# A nanobody against a bacterial ADP-ribosyltransferase, edit by edit

The surface we are looking at is a largely helical face, bordered by loops, on an NAD(+)--protein-arginine ADP-ribosyltransferase from Vibrionaceae. Our binder, a nanobody, covered it with both CDR loops and framework. Every structure and outcome here was computed, and none was confirmed by experiment.

The target: MISVLGRFEFEKCAEFLNLDIYNTNDQIQNYKIAIMNYTSRRYRDVNAGIRFGETHEKHIRAATLLTEALLWLPIYNNDYVVRYSDLNPEYEEKIRIPGEEITEPGFTSTSADPNFELDVPRNYKLIIKHCSGRYIADYSEHPHEQEVLIRAGATFIVESFDEETQTAYLTEKEKDSPDSENSHVDINNLTQENIIADNAEALIGGEV

The starting binder: EVQLVESGGGLVQAGGSLRLSCVASGIIFDNKMYAWYRQPPGNERDWVATIIDSGTVYADSVKGRFTVSRDNAKNTLYLQMNSLEPEDTATYYCWDINNLIWGQGTLVTVSS

Backbone model:
């Protein structure tokens, strides 16, 4: 964990989360620290590392570990999440055209609270039907935001746009379903969800 | 419909080299973030390397010995493993980080 974040950031996150860095070295605590680091002022560095690779290589390592941490968490069980954004000009054109696709290379921060608003207004409201979002507020520096974090590299399909409310309705595009069989033999039929469950060290609440 | 298929694993003596391949089938190999992981027998899955458009980052245990590359024309990610050691014995997985898709794995055994 120190090799991923650096000593200062590791100790800061561990103290905020009240973790005993001397008596535990388990991967779950590393996941909690990765989430805390992202929700602090470091989220810009992590997302820039993904988009451009122009930042310190430790931020790319942090993004990889954050994706593991999201897989450790269950998918947020409500379909819709909210984001406020000013959007860049390219995306402003696309969100008005049903069927357009927008791919965000970094992580997408949203809120589970349909009434959540930022202190500083944004030009657009995004209502997103997600498929990969994880509720991270329990490990966040800002738990009041009720943050649901969507995977890096998600593609959003524009369903509709309401000009009166400046609201875009988006759906996160799923990748191929684990149940979508290809022409490959049984080894290639392991599902994404089976692999995720094996890696998440038994998501006990998610078992049938 | 995207699947990742690793190949190139096998038995090798310590000090030897192997090249693993990860082939995306069914769709274009166009995502930006891929990783190699490995799972030693009886242990948890460990991060090996992450590749993005602009570069690659390695775990300290493999830095200088392992090299990741990609060939977009062939939809293939590679892991070149040099100076192999017995502790490199593991099942190696490629991961499409953006789409959360894992390969099935390929076993590498390094004998002393």
């Amino acid at each position: 964990m120190i090799s991923v974040l650096g000593r200062f950031e590791f100790e800061k996150c561990a103290e905020f989360l009240n973790l005993d860095i001397y008596n535990t070295n388990d991967q779950i605590q590393n996941y909690k620290i990765a989430i805390m680091n992202y929700t602090s002022r470091r989220y810009r560095d992590v997302n820039a590392g993904i988009r451009f690779g122009e930042t310190h290589e430790k931020h790319i390592r942090a993004a990889t570990l954050l994706t593991e941490a999201l897989l450790w968490l269950p998918i947020y069980n409500n379909d819709y999440v909210v984001r406020y954004s000013d959007l860049n000009p390219e995306y402003e054109e696309k969100i008005r055209i049903p069927g357009e696709e927008i791919t965000e290379p970094g992580f997408t921060s949203t809120s589970a609270d349909p009434n959540f608003e930022l202190d500083v207004p944004r030009n657009y409201k995004l209502i997103i039907k997600h498929c990969s979002g994880r509720y991270i507020a329990d490990y966040s520096e800002h738990p009041h935001e009720q943050e649901v974090l969507i995977r890096a590299g998600a593609t959003f399909i524009v369903e509709s746009f309401d000009e009166e409310t400046q609201t875009a309705y988006l759906t996160e595009k799923e990748k191929d379903s684990p149940d979508s069989e290809n022409s490959h033999v049984d080894i290639n039929n392991l599902t994404q969800e089976n692999i995720i469950a094996d890696n998440a060290e038994a998501l006990i609440g998610g078992e049938v | 419909e995207v699947q990742l298929v690793e190949s190139g694993g096998g038995l090798v003596q310590a000090g030897g080299s192997l090249r693993l391949s990860c082939v995306a089938s069914g769709i274009i190999f166009d995502n930006k973030m891929y990783a190699w992981y490995r799972q030693p027998p009886g242990n948890e899955r460990d991060w090996v390397a992450t590749i993005i458009d602009s570069g690659t980052v390695y775990a300290d245990s493999v830095k200088g010995r392992f090299t990741v590359s990609r060939d977009n024309a062939k939809n293939t990610l590679y892991l070149q493993m040099n100076s192999l050691e017995p502790e490199d014995t593991a099942t190696y997985y490629c991961w499409d980080i953006n789409n959360l898709i894992w390969g099935q794995g390929t076993l590498v055994t390094v004998s002393s």

Numbering runs sequentially along each chain, without an antibody scheme. I compare each variant with the reference, the best design up to that point.

## L100Y

My note on L100Y: probably a neutral change for binding. In CDR3, Leu100 had rested against target Leu71, and tyrosine also reached target Thr67 and Arg151. But the pose shifted and binder Tyr37 left target Thr64, perhaps cancelling the gain. Leucine stayed.

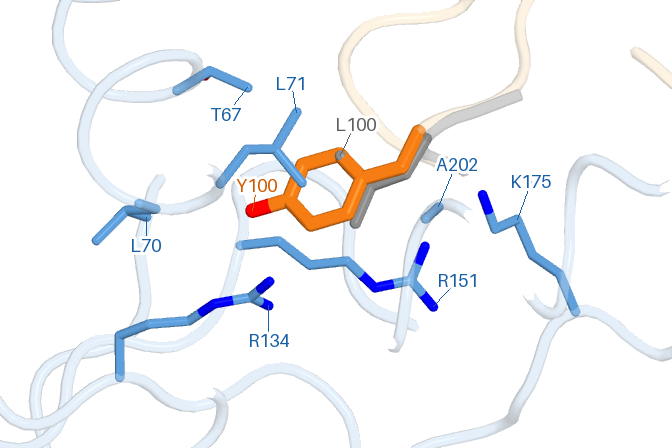
L100Y near target Thr67, Leu71 and Arg151, with the old side chain gray, the new one orange and target residues blue. These views use one predicted model apiece and draw its polar contacts as dashes; only those that persist from model to model count as bonds in the text.

## N99D

Following N99D, the target was predicted to be bound better than by the reference. Binder Asn99 had leaned on target Lys175, whereas aspartate formed a salt bridge with target Arg151. That charge pairing plausibly outweighed a lost contact between binder Asn98 and target Gly153. This became the reference.

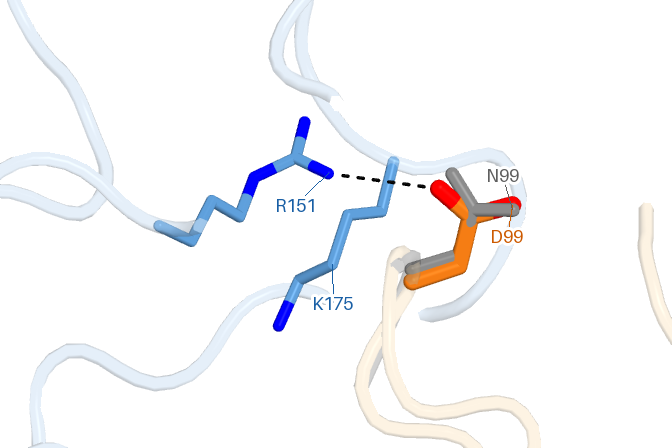
N99D with target Arg151 and Lys175.

## I52L + D99N + L100D

Had I52L + D99N + L100D been adopted, the expected hold on the target would have been far weaker. The edits altered binder Ile52, which touched target Ile60, removed the charge paired with target Arg151, and replaced the leucine against target Leu71 with an acid. No reliable pose emerged, so I cannot apportion blame.

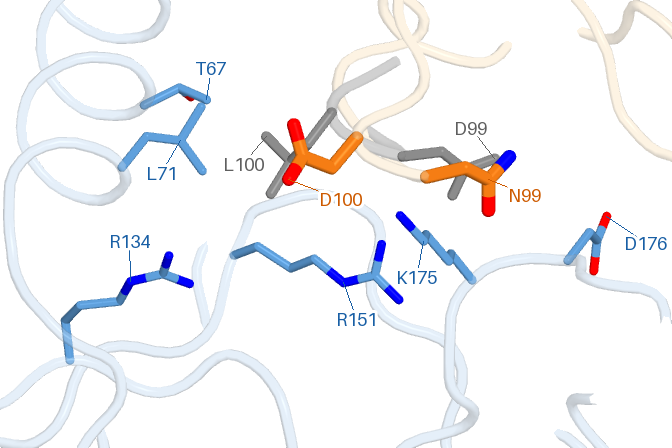
L100D and D99N near target Leu71, Arg151 and Lys175.

## I52F + S54F + V57Q

The predicted consequence of I52F + S54F + V57Q was greatly weakened binding. In CDR2, Ile52 and Val57 had shared target Ile60, while Ser54 hydrogen-bonded to the backbone of target Gly53. Three larger side chains may have crowded this patch, but the variant could not be placed with confidence.

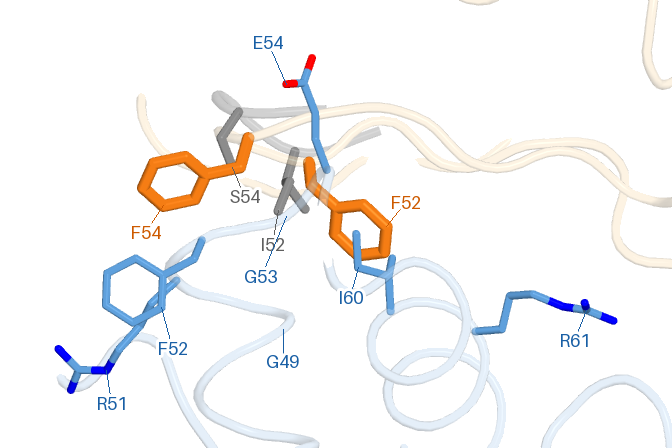
S54F and I52F laid onto the reference pose, near target Gly53 and Ile60.

## I52L + D53R + D99S

If I had to sum up the prediction for I52L + D53R + D99S, it would be "much worse". Binder Asp53 had lacked a steady partner, but the other edits reshaped the side chain against target Ile60 and removed the charge facing target Arg151. With no dependable pose, the cause remained open.

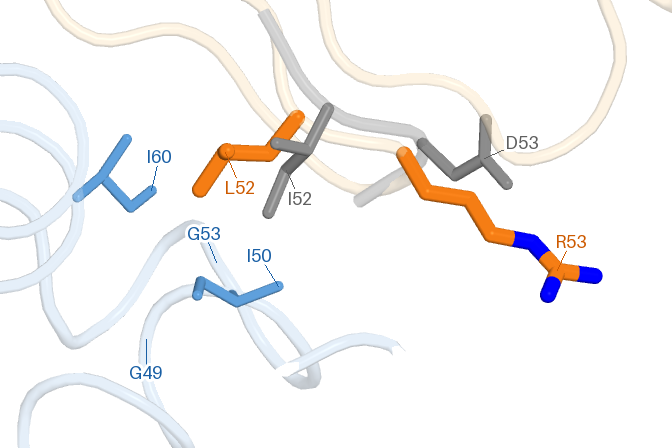
I52L and D53R on the reference pose, beside target Ile50, Gly53 and Ile60.

## V57S

The V57S variant was predicted to leave the nanobody better able to bind. Valine had lain against target Glu57, Ile60 and Arg61. Serine kept the first two contacts and added a hydrogen bond to the backbone of target Glu57.

The pose shifted too. Binder Lys32 gained a hydrogen bond to the backbone of target Arg51, while target Arg61 gained one from the backbone of binder Tyr58 and a salt bridge with binder Asp60. Binder Ser54 lost its bond to target Gly53. I infer that the small hydroxyl side chain let the nanobody settle more favorably. This became the reference.

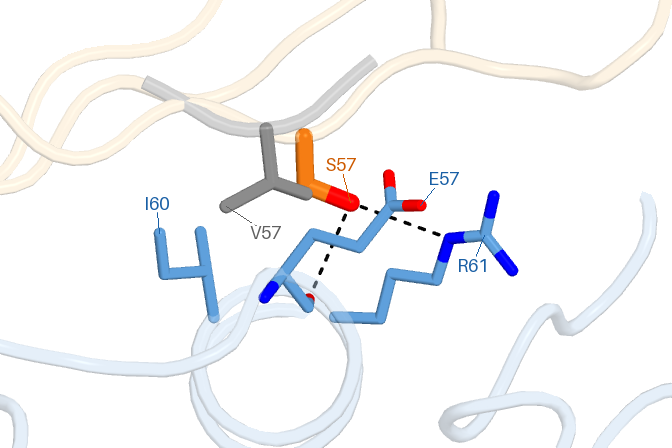
V57S with target Glu57, Ile60 and Arg61.

## T56H

My note on T56H: probably no change in binding. Threonine and histidine alike only grazed target Glu57 and Ile60, suggesting that this CDR2 side chain contributed little. Threonine stayed.

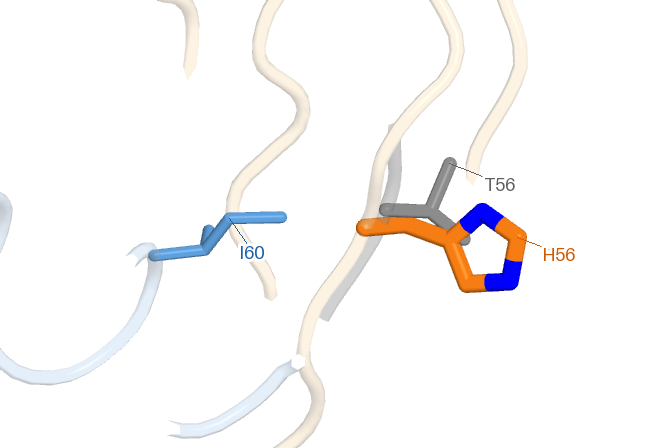
T56H beside target Ile60.

## I52Y

Following I52Y, computed binding was far worse than for the reference. Binder Ile52 had nestled against target Ile50 and Ile60, and tyrosine gave no trustworthy pose. Its large ring and polar tip probably fitted poorly against that aliphatic pair.

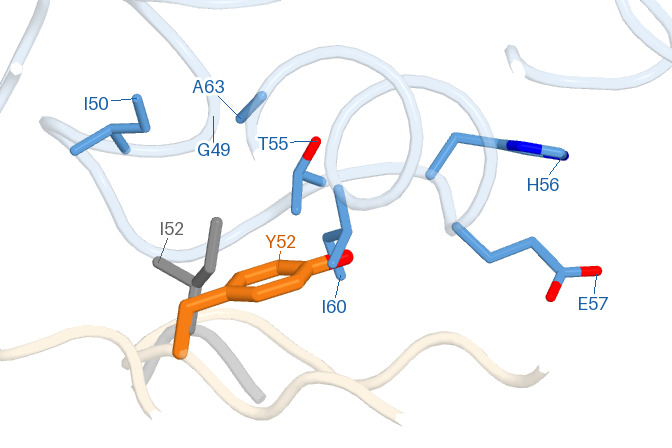
I52Y laid onto the reference pose, near target Ile50, Ile60 and Ala63.

## I52D + S57G + I97V

Had I52D + S57G + I97V been adopted, the target would have been held far more weakly, by prediction. The edits brought a charge to the position facing target Ile50 and Ile60, removed the hydroxyl beside target Glu57, and shortened the side chain on target Thr67. Burying charge is costly, but this variant, lacking a reliable pose, isolated no cause.

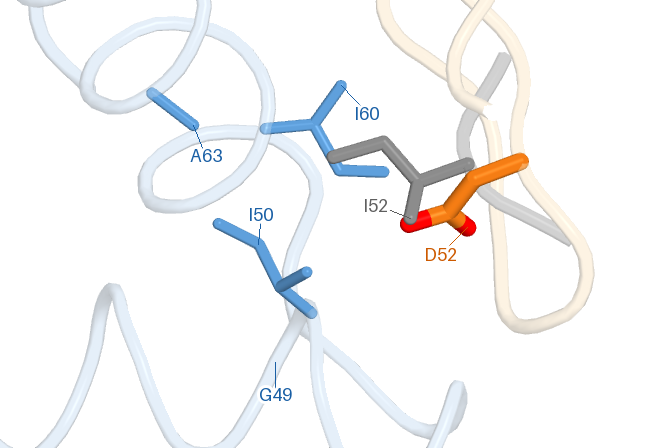
I52D on the reference pose, beside target Ile50 and Ile60.

## N98Y + D99S + I101L

The modelled consequence of N98Y + D99S + I101L was strengthened binding. Binder Asn98 had hydrogen-bonded to the backbone of target Ala152. Tyrosine bonded instead to the backbone of target Pro105 and lay across that proline, Ala152 and Gly153, compact residues that can accommodate a flat ring.

Binder Ser99 gave up aspartate's salt bridge, by then with target Lys175, and binder Leu101 merely brushed target Ser177. Binder Leu100 picked up target Asp179. The tyrosine is a tempting explanation, but it was never tested alone. All three edits entered the reference.

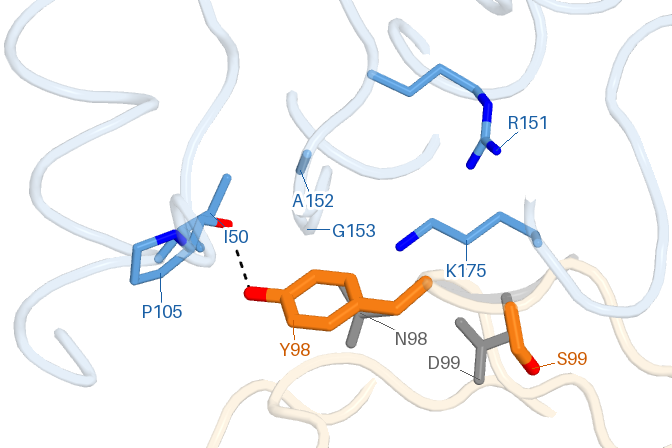
N98Y and D99S with target Pro105, Ala152, Gly153 and Lys175.

## S99Y

Summed up briefly, the prediction for S99Y was "far worse". Serine had skimmed target Lys175 and Ser177, and tyrosine pressed against the lysine. Binder Tyr98 gained a backbone hydrogen bond to target Arg151, while binder Leu100 lost target Asp179. These modest changes did not explain so large a drop.

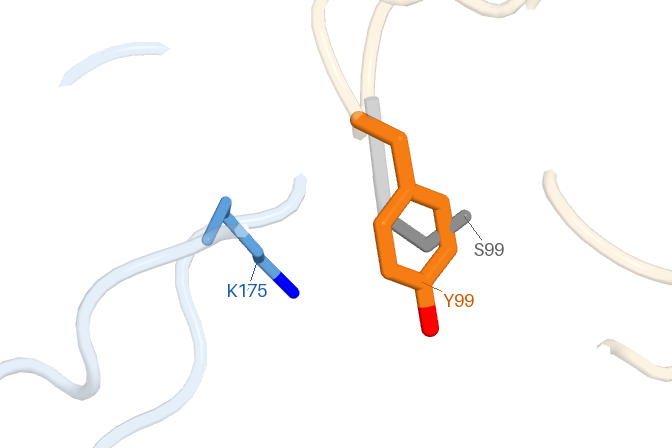
S99Y beside target Lys175.

## L101I

The L101I variant was predicted to leave the nanobody about as able to bind. Either isomer hardly reached target Ser177. Binder Lys63 moved away from the like charge of target Arg61, without evident benefit, and leucine stayed.

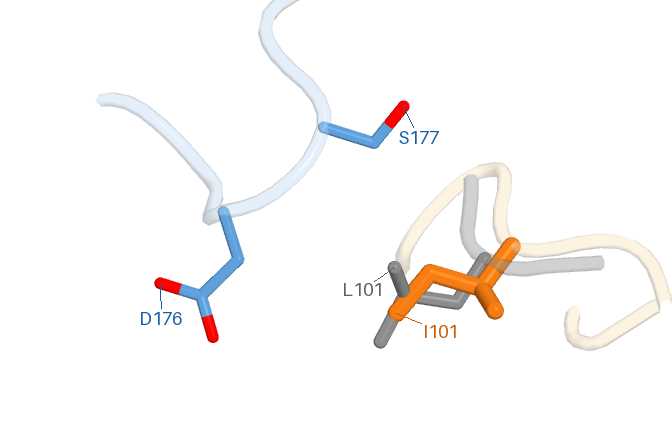
L101I with target Asp176 and Ser177.

## T56W + S57R + W95V

My note on T56W + S57R + W95V: predicted to be a much worse binder. Two bulky residues arrived beside target Glu57 and Ile60, while CDR3 lost the ring that had covered target Leu71 and Ile187. Crowding or lost packing could have been responsible, but no convincing pose emerged.

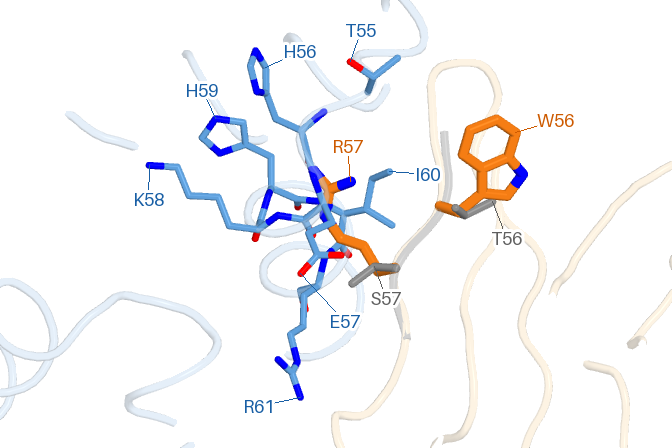
S57R and T56W laid onto the reference pose, near target Glu57, Ile60 and Arg61.

## K32W

Following K32W, the target was expected to be bound far less well. In CDR1, Lys32 had rested on target Pro105, which binder Tyr98 also touched. There may have been no room for an indole, although the variant's placement was too uncertain to tell.

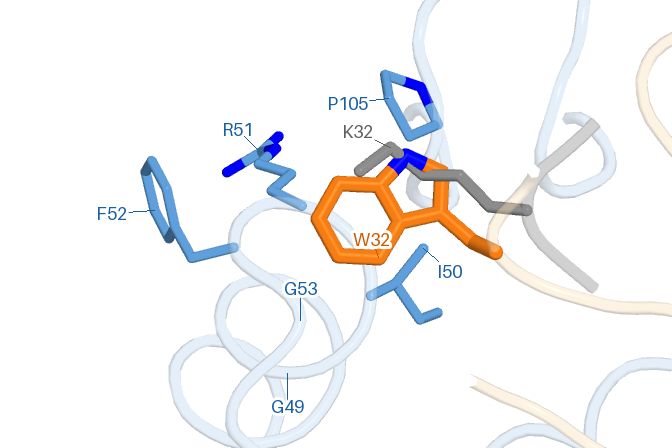
K32W near target Ile50, Arg51 and Pro105.

## S57N

Had S57N been adopted, the predicted grip would have been far looser. Serine had fitted against target Glu57 and Ile60, bonding to the glutamate's backbone, and asparagine yielded no secure pose. Both can donate hydrogen bonds, so size and geometry presumably mattered beyond polarity.

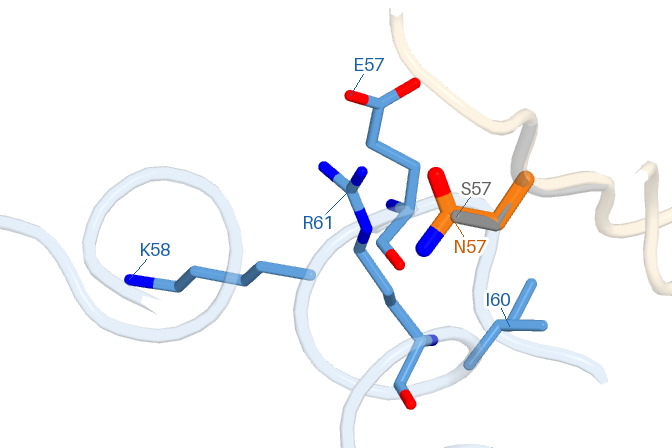
S57N on the reference pose, with target Glu57, Ile60 and Arg61.

## S99L

The computed consequence of S99L was roughly preserved binding. Like serine, leucine scarcely met target Lys175 and Ser177. Binder Leu100 gained target Glu181 while binder Tyr37 lost target Ile187, possibly an even trade. Serine stayed.

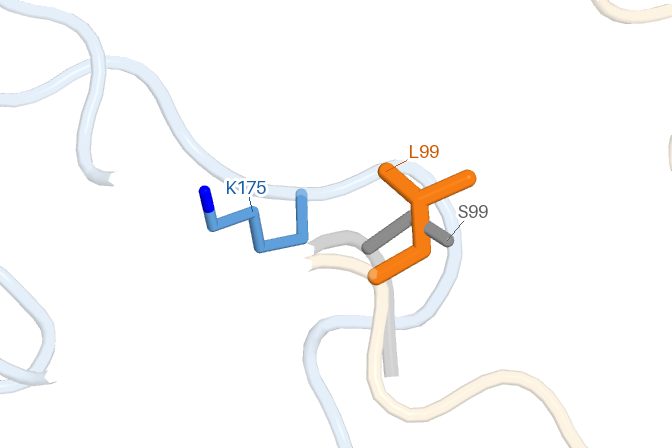
S99L beside target Lys175.

## V57S + N98Y + N99S + I101L

The best design carried these four edits relative to the start and was predicted to bind far better, with a confidently modelled interface.

Its sequence: EVQLVESGGGLVQAGGSLRLSCVASGIIFDNKMYAWYRQPPGNERDWVATIIDSGTSYADSVKGRFTVSRDNAKNTLYLQMNSLEPEDTATYYCWDIYSLLWGQGTLVTVSS

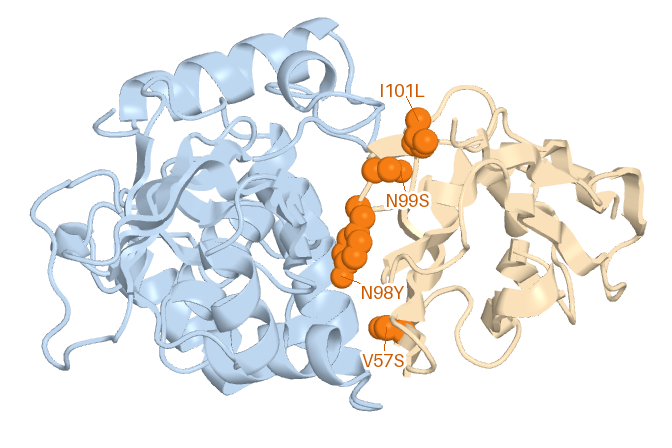
The whole final complex, with the target pale blue, the binder pale orange and side chains that differ from the start as orange spheres.

So what did this target want? The predictions favored hydrophobic residues along its helices: binder Met33 and Ile52 on target Ile50, binder Ile97 on target Thr67, and binder Trp95 and Leu100 on target Leu71. The unedited framework took part too, with Tyr37 bonding to target Glu68, Trp47 and Asp60 engaging target Arg61, and Lys63 pairing with target Glu57.

They also favored a small hydroxyl side chain at binder position 57 and, within a joint change, tyrosine at 98 over target Pro105. Binder positions 56, 100 and 101 tolerated the single edits tried, and 99 accepted aspartate, serine or leucine. The clearest things to avoid in the binder were tryptophan at 32, tyrosine at 52 or 99, and asparagine at 57. Every variant that replaced binder Ile52 fared far worse, so the predictions favored keeping that isoleucine.